A tyrosine at the start of a helix, lying beside a beta strand, marks the site on a bacterial acyl-CoA thioesterase against which a 79-residue minibinder was designed. Everything said here about binding comes from computed structures, and nothing was measured.

Target sequence: MLDWQKGGLRSSGWTLIAREYLINNIIMANEVGRVWQYEDDGRRVVAYTFRPLYEQTDKMGVVYYANYLLFFEAGRVEYMRYSGMSYRKLEDSYKLAMPVIEAYCRYESPALYDDLLEIHTTMEKVGRTKIKFNYRIVRDDKLLAEGYTIHPVVDANGRVVKIPEVIEDLIS

Starting binder: GKVTLEETIKLPLTGKELLREVPKEAIEEMKKMQDELNKELKKKGRNPVSEDYEVDFHFKYDLKTKELKITIEVEKKKQ

Computed backbone of the complex, before any changes:
């Protein structure tokens, strides 16, 4: 229900249509920070978009391998938030943590400054006390990197505990 | 073939350091290892930013020994 009555045909109908078209094209071209979810083979996937910065590249203009681990962190943070159990809530309300004790990344093709990247994250159990997040980083549907992180569930004293139901419920 | 770099760091983590992130020290060491790898590849006339290489990174932190092991492997892709 729009009332763009500014005199003349061009101001009411055309301007509105042109604005929506421009906004949609700007949004599609600048989808940084988008978060969404989908299902793949019965598993929930949470995806997130971002662009590497200059400071994240080495002297050859390629994103440092180490910074992919920070991209992984962003992926699992958004997985947790989108699933209804942010890391903050887990730590503050449940006094639980999931520190990283193992990480793996395979780099298939380099990411460069200002690439528009998607990180796709899934979650699973490893045994009774550990969580594994799996990651795929893509650019325009091309796989650039994939890997995982391993996290024991620990209590406020840093002691490893059995995965509680509140965490198991996040695994699709 | 395959080029492998491996480092072990004593990294005693306590309380709040056992959080959701990879330790800063691990990030810094990985960057140093990558810079060294790039230097070695350049000396051999190889282009380190090429899609011709597969790179594997593995980090593992041992909660008992408080040691962080970092491994980077580079191998030319087949084909």
């Amino acid at each position: 229900m729009l009332d763009w009555q500014k005199g003349g045909l061009r101001s009411s109908g055309w301007t509105l249509i042109a604005r929506e078209y421009l906004i949609n094209n700007i949004i599609m071209a600048n989808e940084v920070g988008r978060v969404w979810q989908y299902e793949d083979d019965g598993r929930r996937v949470v995806a997130y978009t971002f662009r590497p910065l200059y400071e994240q590249t080495d002297k050859m203009g390629v994103v440092y391998y180490a910074n992919y681990l920070l991209f992984f962190e962003a992926g699992r943070v958004e997985y947790m938030r989108y699933s209804g159990m942010s890391y903050r809530k887990l730590e503050d309300s449940y006094k639980l943590a999931m520190p990283v004790i193992e990480a793996y990344c395979r780099y298939e093709s380099p990411a460069l400054y200002d690439d528009l990247l998607e990180i796709h994250t899934t979650m699973e159990k490893v045994g009774r006390t550990k969580i594994k997040f799996n990651y795929r980083i893509v650019r325009d549907d091309k796989l650039l990197a994939e890997g995982y992180t391993i996290h024991p569930v620990v209590d406020a004293n840093g002691r490893v505990v059995k995965i509680p139901e509140v965490i198991e419920d996040l695994i699709s | 073939g395959k080029v492998t770099l491996e480092e072990t760091i004593k990294l005693p983590l306590t309380g709040k350091e056992l959080l959701r992130e990879v330790p800063k020290e691990a990030i810094e060491e990985m960057k140093k290892m990558q810079d060294e790898l790039n230097k070695e590849l350049k000396k051999k006339g190889r282009n380190p930013v090429s899609e011709d290489y597969e790179v594997d990174f593995h980090f593992k932190y041992d909660l008992k020994t408080k040691e962080l092991k970092i491994t980077i492997e580079v191998e030319k892709k087949k084909q």

That tyrosine, the target's Tyr65, belonged to a largely nonpolar surface with Tyr64, Ala66, Leu69 and Tyr107. The binder laid its first helix over this surface and paired its second strand with the target strand running from Ile101 to Tyr107. Each variant was made from the best design so far, the incumbent, and replaced it only if it scored higher. Below, edited residues belong to the binder, and the partners they touch belong to the target.

The first variant was Gln34Leu/Val49Tyr. Helix residue Gln34 had touched Tyr64 and Tyr65 and hydrogen-bonded to the latter's backbone, while Val49, in a loop, lay against Met60 and Val62. The pair was predicted to be neutral. Leu34 kept only the packing on Tyr65, and Tyr49 met Val62 and Tyr65, so new nonpolar contact may have offset the lost bond.

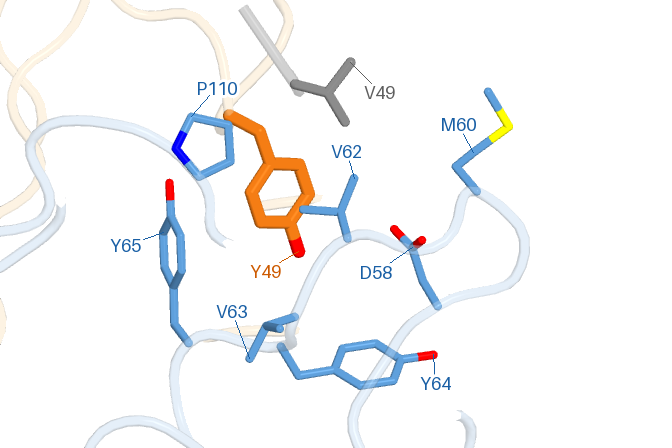
Val49Tyr near target Val62 and Tyr65, with the old side chain gray, the new one orange and target residues blue. Each close-up shows one of several predicted models, with close polar atoms joined by dashes; the text follows the consensus of the predictions, so the two can differ.

Asp35Pro/Phe57Ile changed a helix residue hydrogen-bonded to Tyr64 and a strand residue resting on Leu69 and Tyr107. Predicted affinity was far lower. Pro35 made no stable contact, and Ile57 exchanged Leu69 for Tyr65. The binder's Lys31 also left Tyr64, so a weakened hold on that tyrosine was a plausible cause, although the edits were not tested separately.

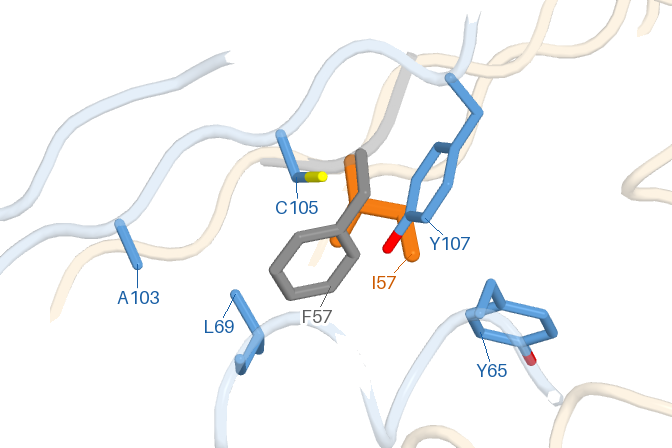
Phe57Ile among target Tyr65, Leu69 and Tyr107.

Two loops were edited in Leu63Gly/Lys77Arg. Leu63 had touched Ile101, and Lys77 had bonded to the backbone of Glu108. The variant scored level with the incumbent. Gly63 lost its contact, whereas Arg77 added a salt bridge to Glu108 and a bond to the Tyr107 backbone. Either the effects cancelled or these peripheral contacts mattered little.

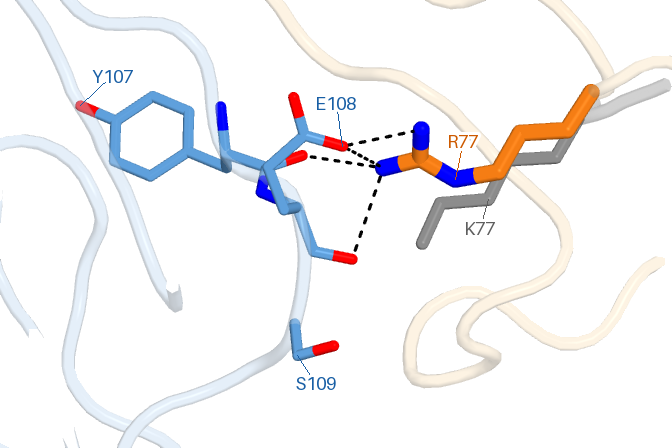
Lys77Arg beside target Tyr107, Glu108 and Ser109.

Asp56Thr/Phe57Leu altered neighbors on the pairing strand. Asp56 had hydrogen-bonded to Tyr104, and Phe57 had covered Leu69 and Tyr107. The calculation favored this variant, and it became the incumbent. Thr56 packed against Tyr104 and Arg106, while Leu57 retained both partners and added Tyr65. Threonine is well suited to strands and leucine to nonpolar surfaces, so either could have contributed.

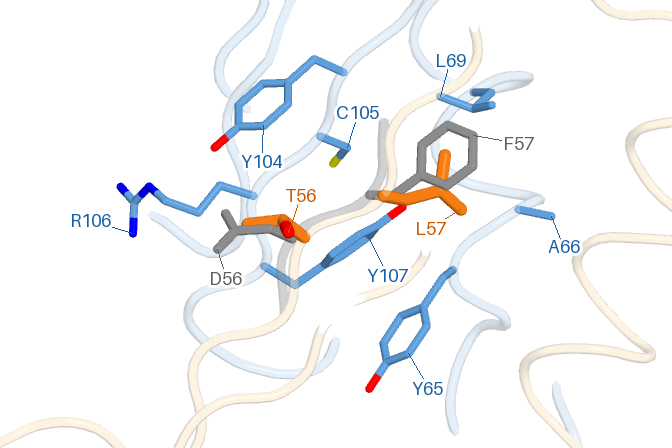
Asp56Thr and Phe57Leu with target Tyr65, Leu69, Tyr104, Arg106 and Tyr107.

On the same strand, Val55Trp/His58Met replaced a valine lying against Tyr65 and Tyr107 and a histidine that touched Tyr104 and bonded to Glu102. Predicted affinity was essentially unchanged. Trp55 found the same two tyrosines, and Met58 kept the packing without the hydrogen bond. Extra bulk apparently offered little when it reached no new partner.

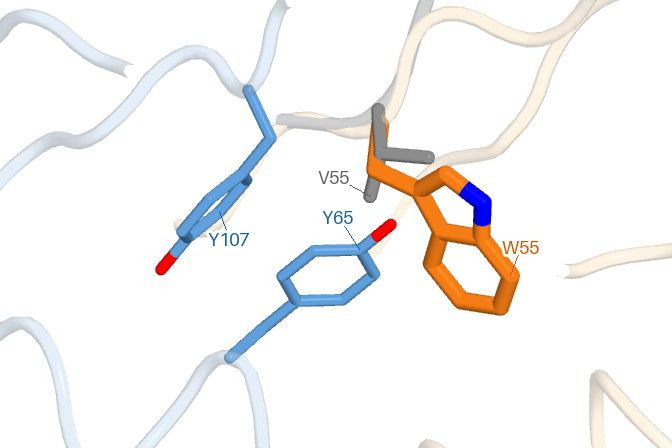
Val55Trp next to target Tyr65 and Tyr107.

Pro23Leu/Gln34Asp lay in the helix, where Pro23 had no lasting contact and Gln34 engaged Tyr64 and Tyr65. The edits were predicted to boost binding and were carried forward. Leu23 reached Leu69, Asp34 hydrogen-bonded to Tyr64, and the binder's Asn47 gained bonds to Asp58 and the Val62 backbone. The binder's Glu21 also no longer sat near the like-charged Glu73, though its Arg20 lost a salt bridge to Glu91. The helix seemed to have settled into a better fit, for which neither edit could be credited alone.

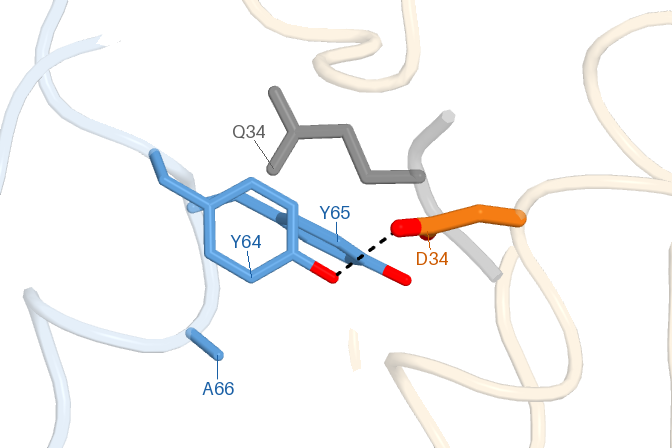
Gln34Asp beside target Tyr64, Tyr65 and Ala66.

In Asp35Pro/Asn38Gln, neither original helix residue had a steady partner, Asp35 having by now lost its contact with Tyr64. The calculation was indifferent to the change. Neither replacement engaged the target. This suggested that the earlier variant containing Pro35 had suffered from a lost interaction, or from its other edit, more than from proline itself.

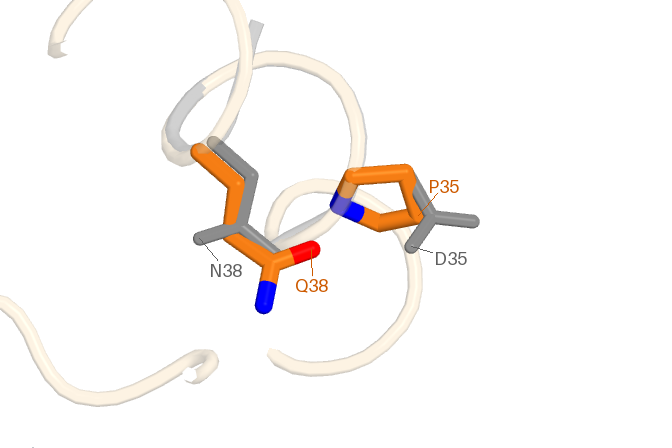
Asp35Pro and Asn38Gln, with no target residue near enough to be drawn.

Gly15Ala/Val55Met combined a loop position that grazed Asn157 and Gly158 with the strand valine packed on Tyr107. The predicted effect was neutral. Ala15 remained marginal, and Met55 added contact with Tyr65 while preserving the backbone bond to Tyr107. Position 55 thus appeared to accept nonpolar side chains of quite different sizes.

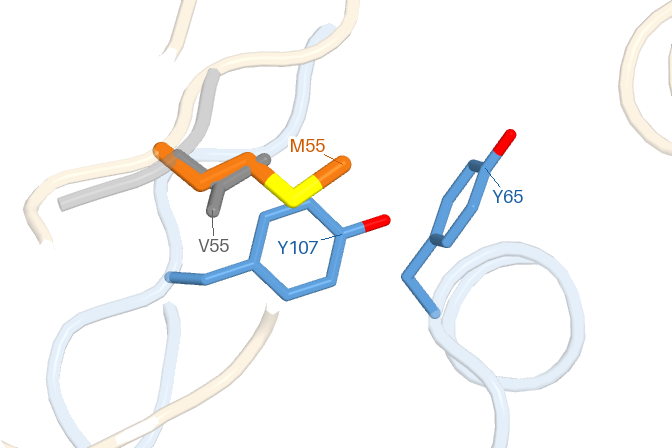
Val55Met with target Tyr65 and Tyr107.

Next came Ile27Gln/Lys60Glu. In the helix, Ile27 had rested on Ala66 and Leu70, and in the strand, Lys60 had lain against Glu102. This variant scored below the incumbent. Gln27 still touched Leu70 and bonded to the Ala66 backbone, but it brought a polar group onto a nonpolar patch, while Glu60 placed a negative charge beside Glu102. Either mismatch could have explained the decline.

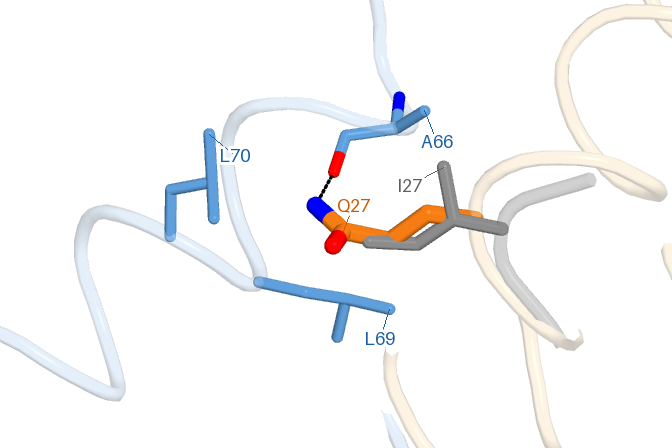
Ile27Gln near target Ala66, Leu69 and Leu70.

Leu57Arg/Tyr61Arg replaced two strand residues, which had packed on Leu69 and Ile101, respectively. The pair was predicted to be strongly deleterious. Both arginines maintained the backbone pairing, and Arg61 added a bond to the Val100 backbone, but Arg57 left Leu69 for Tyr65 and Tyr107. The binder's Ile27 also lost Ala66 and Leu70. A long, charged side chain in this nonpolar region probably disturbed the helix packing, though Arg61 may have shared the blame.

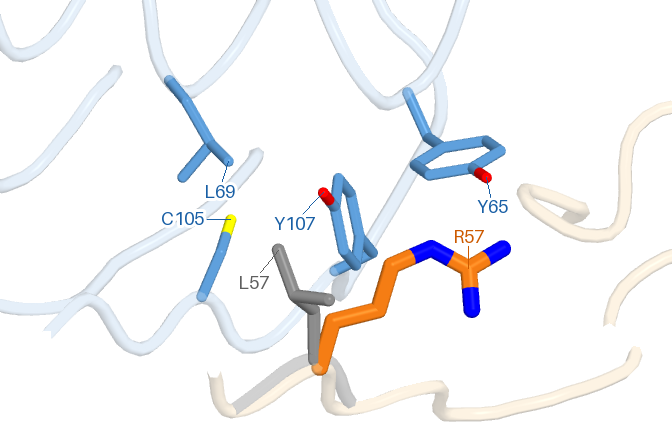
Leu57Arg among target Tyr65, Leu69, Cys105 and Tyr107.

Glu51Leu/Leu57Glu removed a loop glutamate, which had bonded to Ser109 and formed a salt bridge with Lys142, along with the leucine on Leu69. The calculation disfavored it. Leu51 kept only a contact with Pro110, and Glu57 hydrogen-bonded to Tyr107 but gave up Leu69. One new bond was unlikely to repay both the lost salt bridge and the cost of stripping water from a carboxylate.

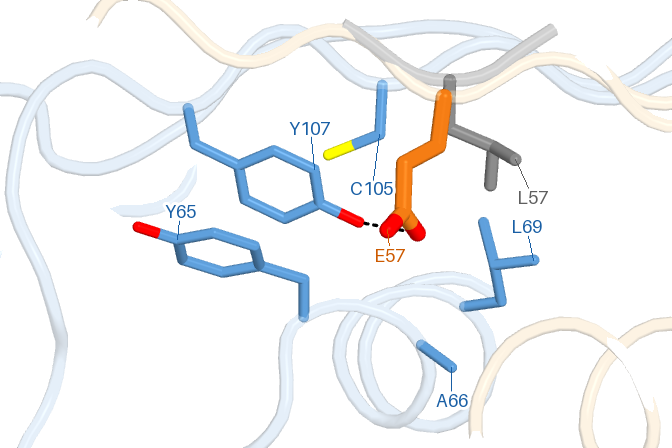
Leu57Glu with target Tyr65, Leu69, Cys105 and Tyr107.

Lys16Ile/Leu57Ile paired a helix lysine that merely brushed Ala156 with another change to the leucine facing Leu69. Predicted affinity stayed about the same. Ile16 had no regular partner, while Ile57 contacted Tyr65, Leu69, Cys105 and Tyr107. Here, unlike in the earlier variant containing it, isoleucine kept hold of Leu69, which may be why it was tolerated.

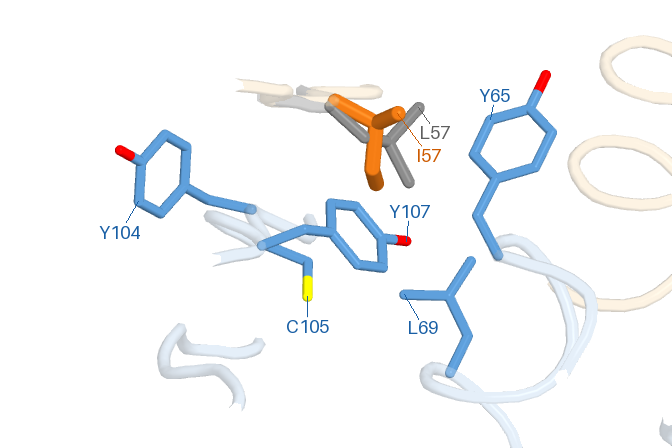
Leu57Ile amid target Tyr65, Leu69, Cys105 and Tyr107.

In Ser50Glu/Tyr53Leu, the loop serine had only skimmed Glu108 and Pro110, and the strand tyrosine had only skimmed Tyr107. The variant scored on a par with the incumbent. Both new side chains stayed at the fringe of the interface, where their chemistry presumably counted for little.

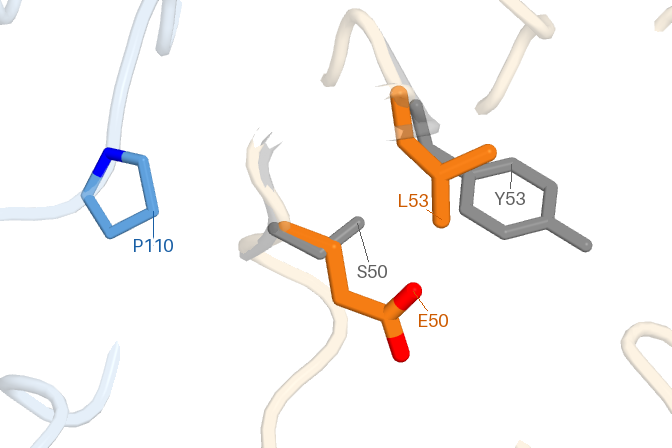
Ser50Glu and Tyr53Leu near target Pro110.

Gly15Ala/Asn47Ala again changed the glycine near Asn157 and Gly158, this time with a loop asparagine that bonded to Asp58 and to the backbones of Val62, Val63 and Tyr65. The edits were predicted to be neutral. Ala15 was still peripheral, and Ala47 merely touched Tyr64. The contacts did not explain why losing so extensive a network cost so little.

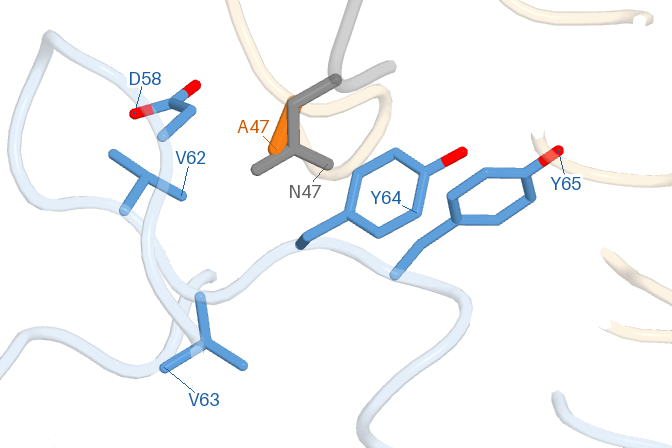
Asn47Ala beside target Asp58, Val62, Val63, Tyr64 and Tyr65.

Leu37Tyr/Leu57Pro altered a helix residue in slight contact with Tyr65 and the strand residue that packed on Leu69 and paired with Cys105. It was predicted to diminish binding sharply. The binder shifted on the target, Tyr37 found no stable partner, and Pro57 lost Leu69. A backbone bond to Cys105 survived, but proline has no amide hydrogen to donate and fits strands poorly, making it the likelier cause.

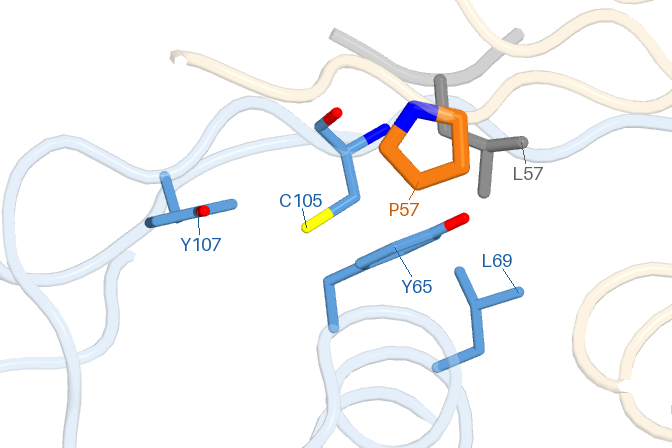
Leu57Pro with target Tyr65, Leu69, Cys105 and Tyr107.

Glu54Tyr/Leu57Phe replaced a strand glutamate salt-bridged to Arg106 and returned the residue facing Leu69 to its original identity. The calculation showed no clear preference. Tyr54 made only glancing contacts, and Phe57 kept both Leu69 and the bond to Cys105. The salt bridge therefore seemed dispensable, and the earlier gain from Asp56Thr/Phe57Leu may have owed something to the threonine.

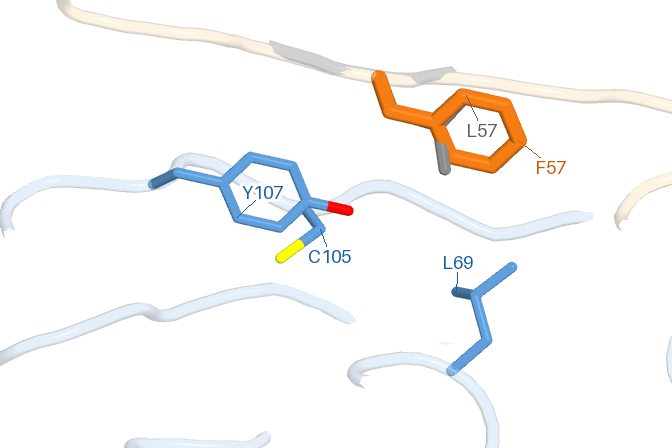
Leu57Phe near target Leu69, Cys105 and Tyr107.

The best design overall carried Pro23Leu/Gln34Asp/Asp56Thr/Phe57Leu. It scored far above the starting binder, and its interface was predicted with confidence.

Final binder: GKVTLEETIKLPLTGKELLREVLKEAIEEMKKMDDELNKELKKKGRNPVSEDYEVTLHFKYDLKTKELKITIEVEKKKQ

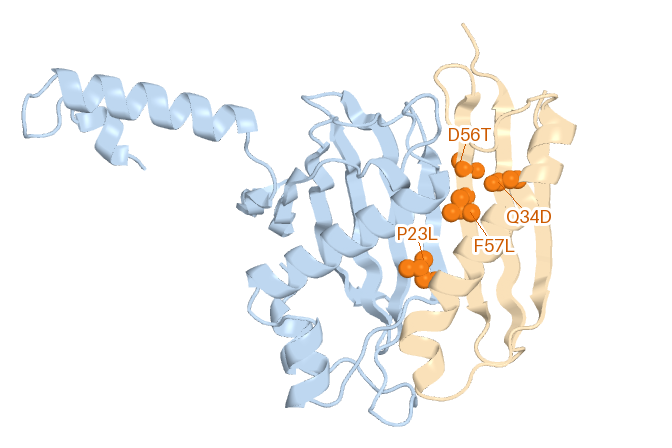
The final complex, with the target pale blue, the binder pale orange and side chains that differ from the start as orange spheres.

The predictions favored a binder that paired its backbone with the target's Ile101, Ala103, Cys105 and Tyr107 while covering the neighboring nonpolar surface. At binder position 57, facing the target's Leu69, leucine, isoleucine and phenylalanine all served in the improved design, whereas every variant with a charge or proline there was disfavored. In the binder's helix, nonpolar Leu23, Ile27 and Met30 covered the target's Tyr65, Ala66, Leu69 and Leu70, and Asp34 supplied a hydrogen bond to its Tyr64. Along the binder's strand, the favored arrangement had threonine at 56 against the target's Tyr104 and Arg106, and a nonpolar residue of almost any size at 55.

The calculations also counseled against a polar residue at binder position 27, an acid at 60 beside the target's Glu102, and loss of the salt bridge from binder Glu51 to target Lys142, although each was tested only alongside another edit. Binder positions 15, 16, 38, 50 and 53, which scarcely met the target, accepted the replacements tried. Overall, preserving nonpolar packing and strand geometry appeared to matter more to predicted binding than adding hydrogen bonds or salt bridges at the rim.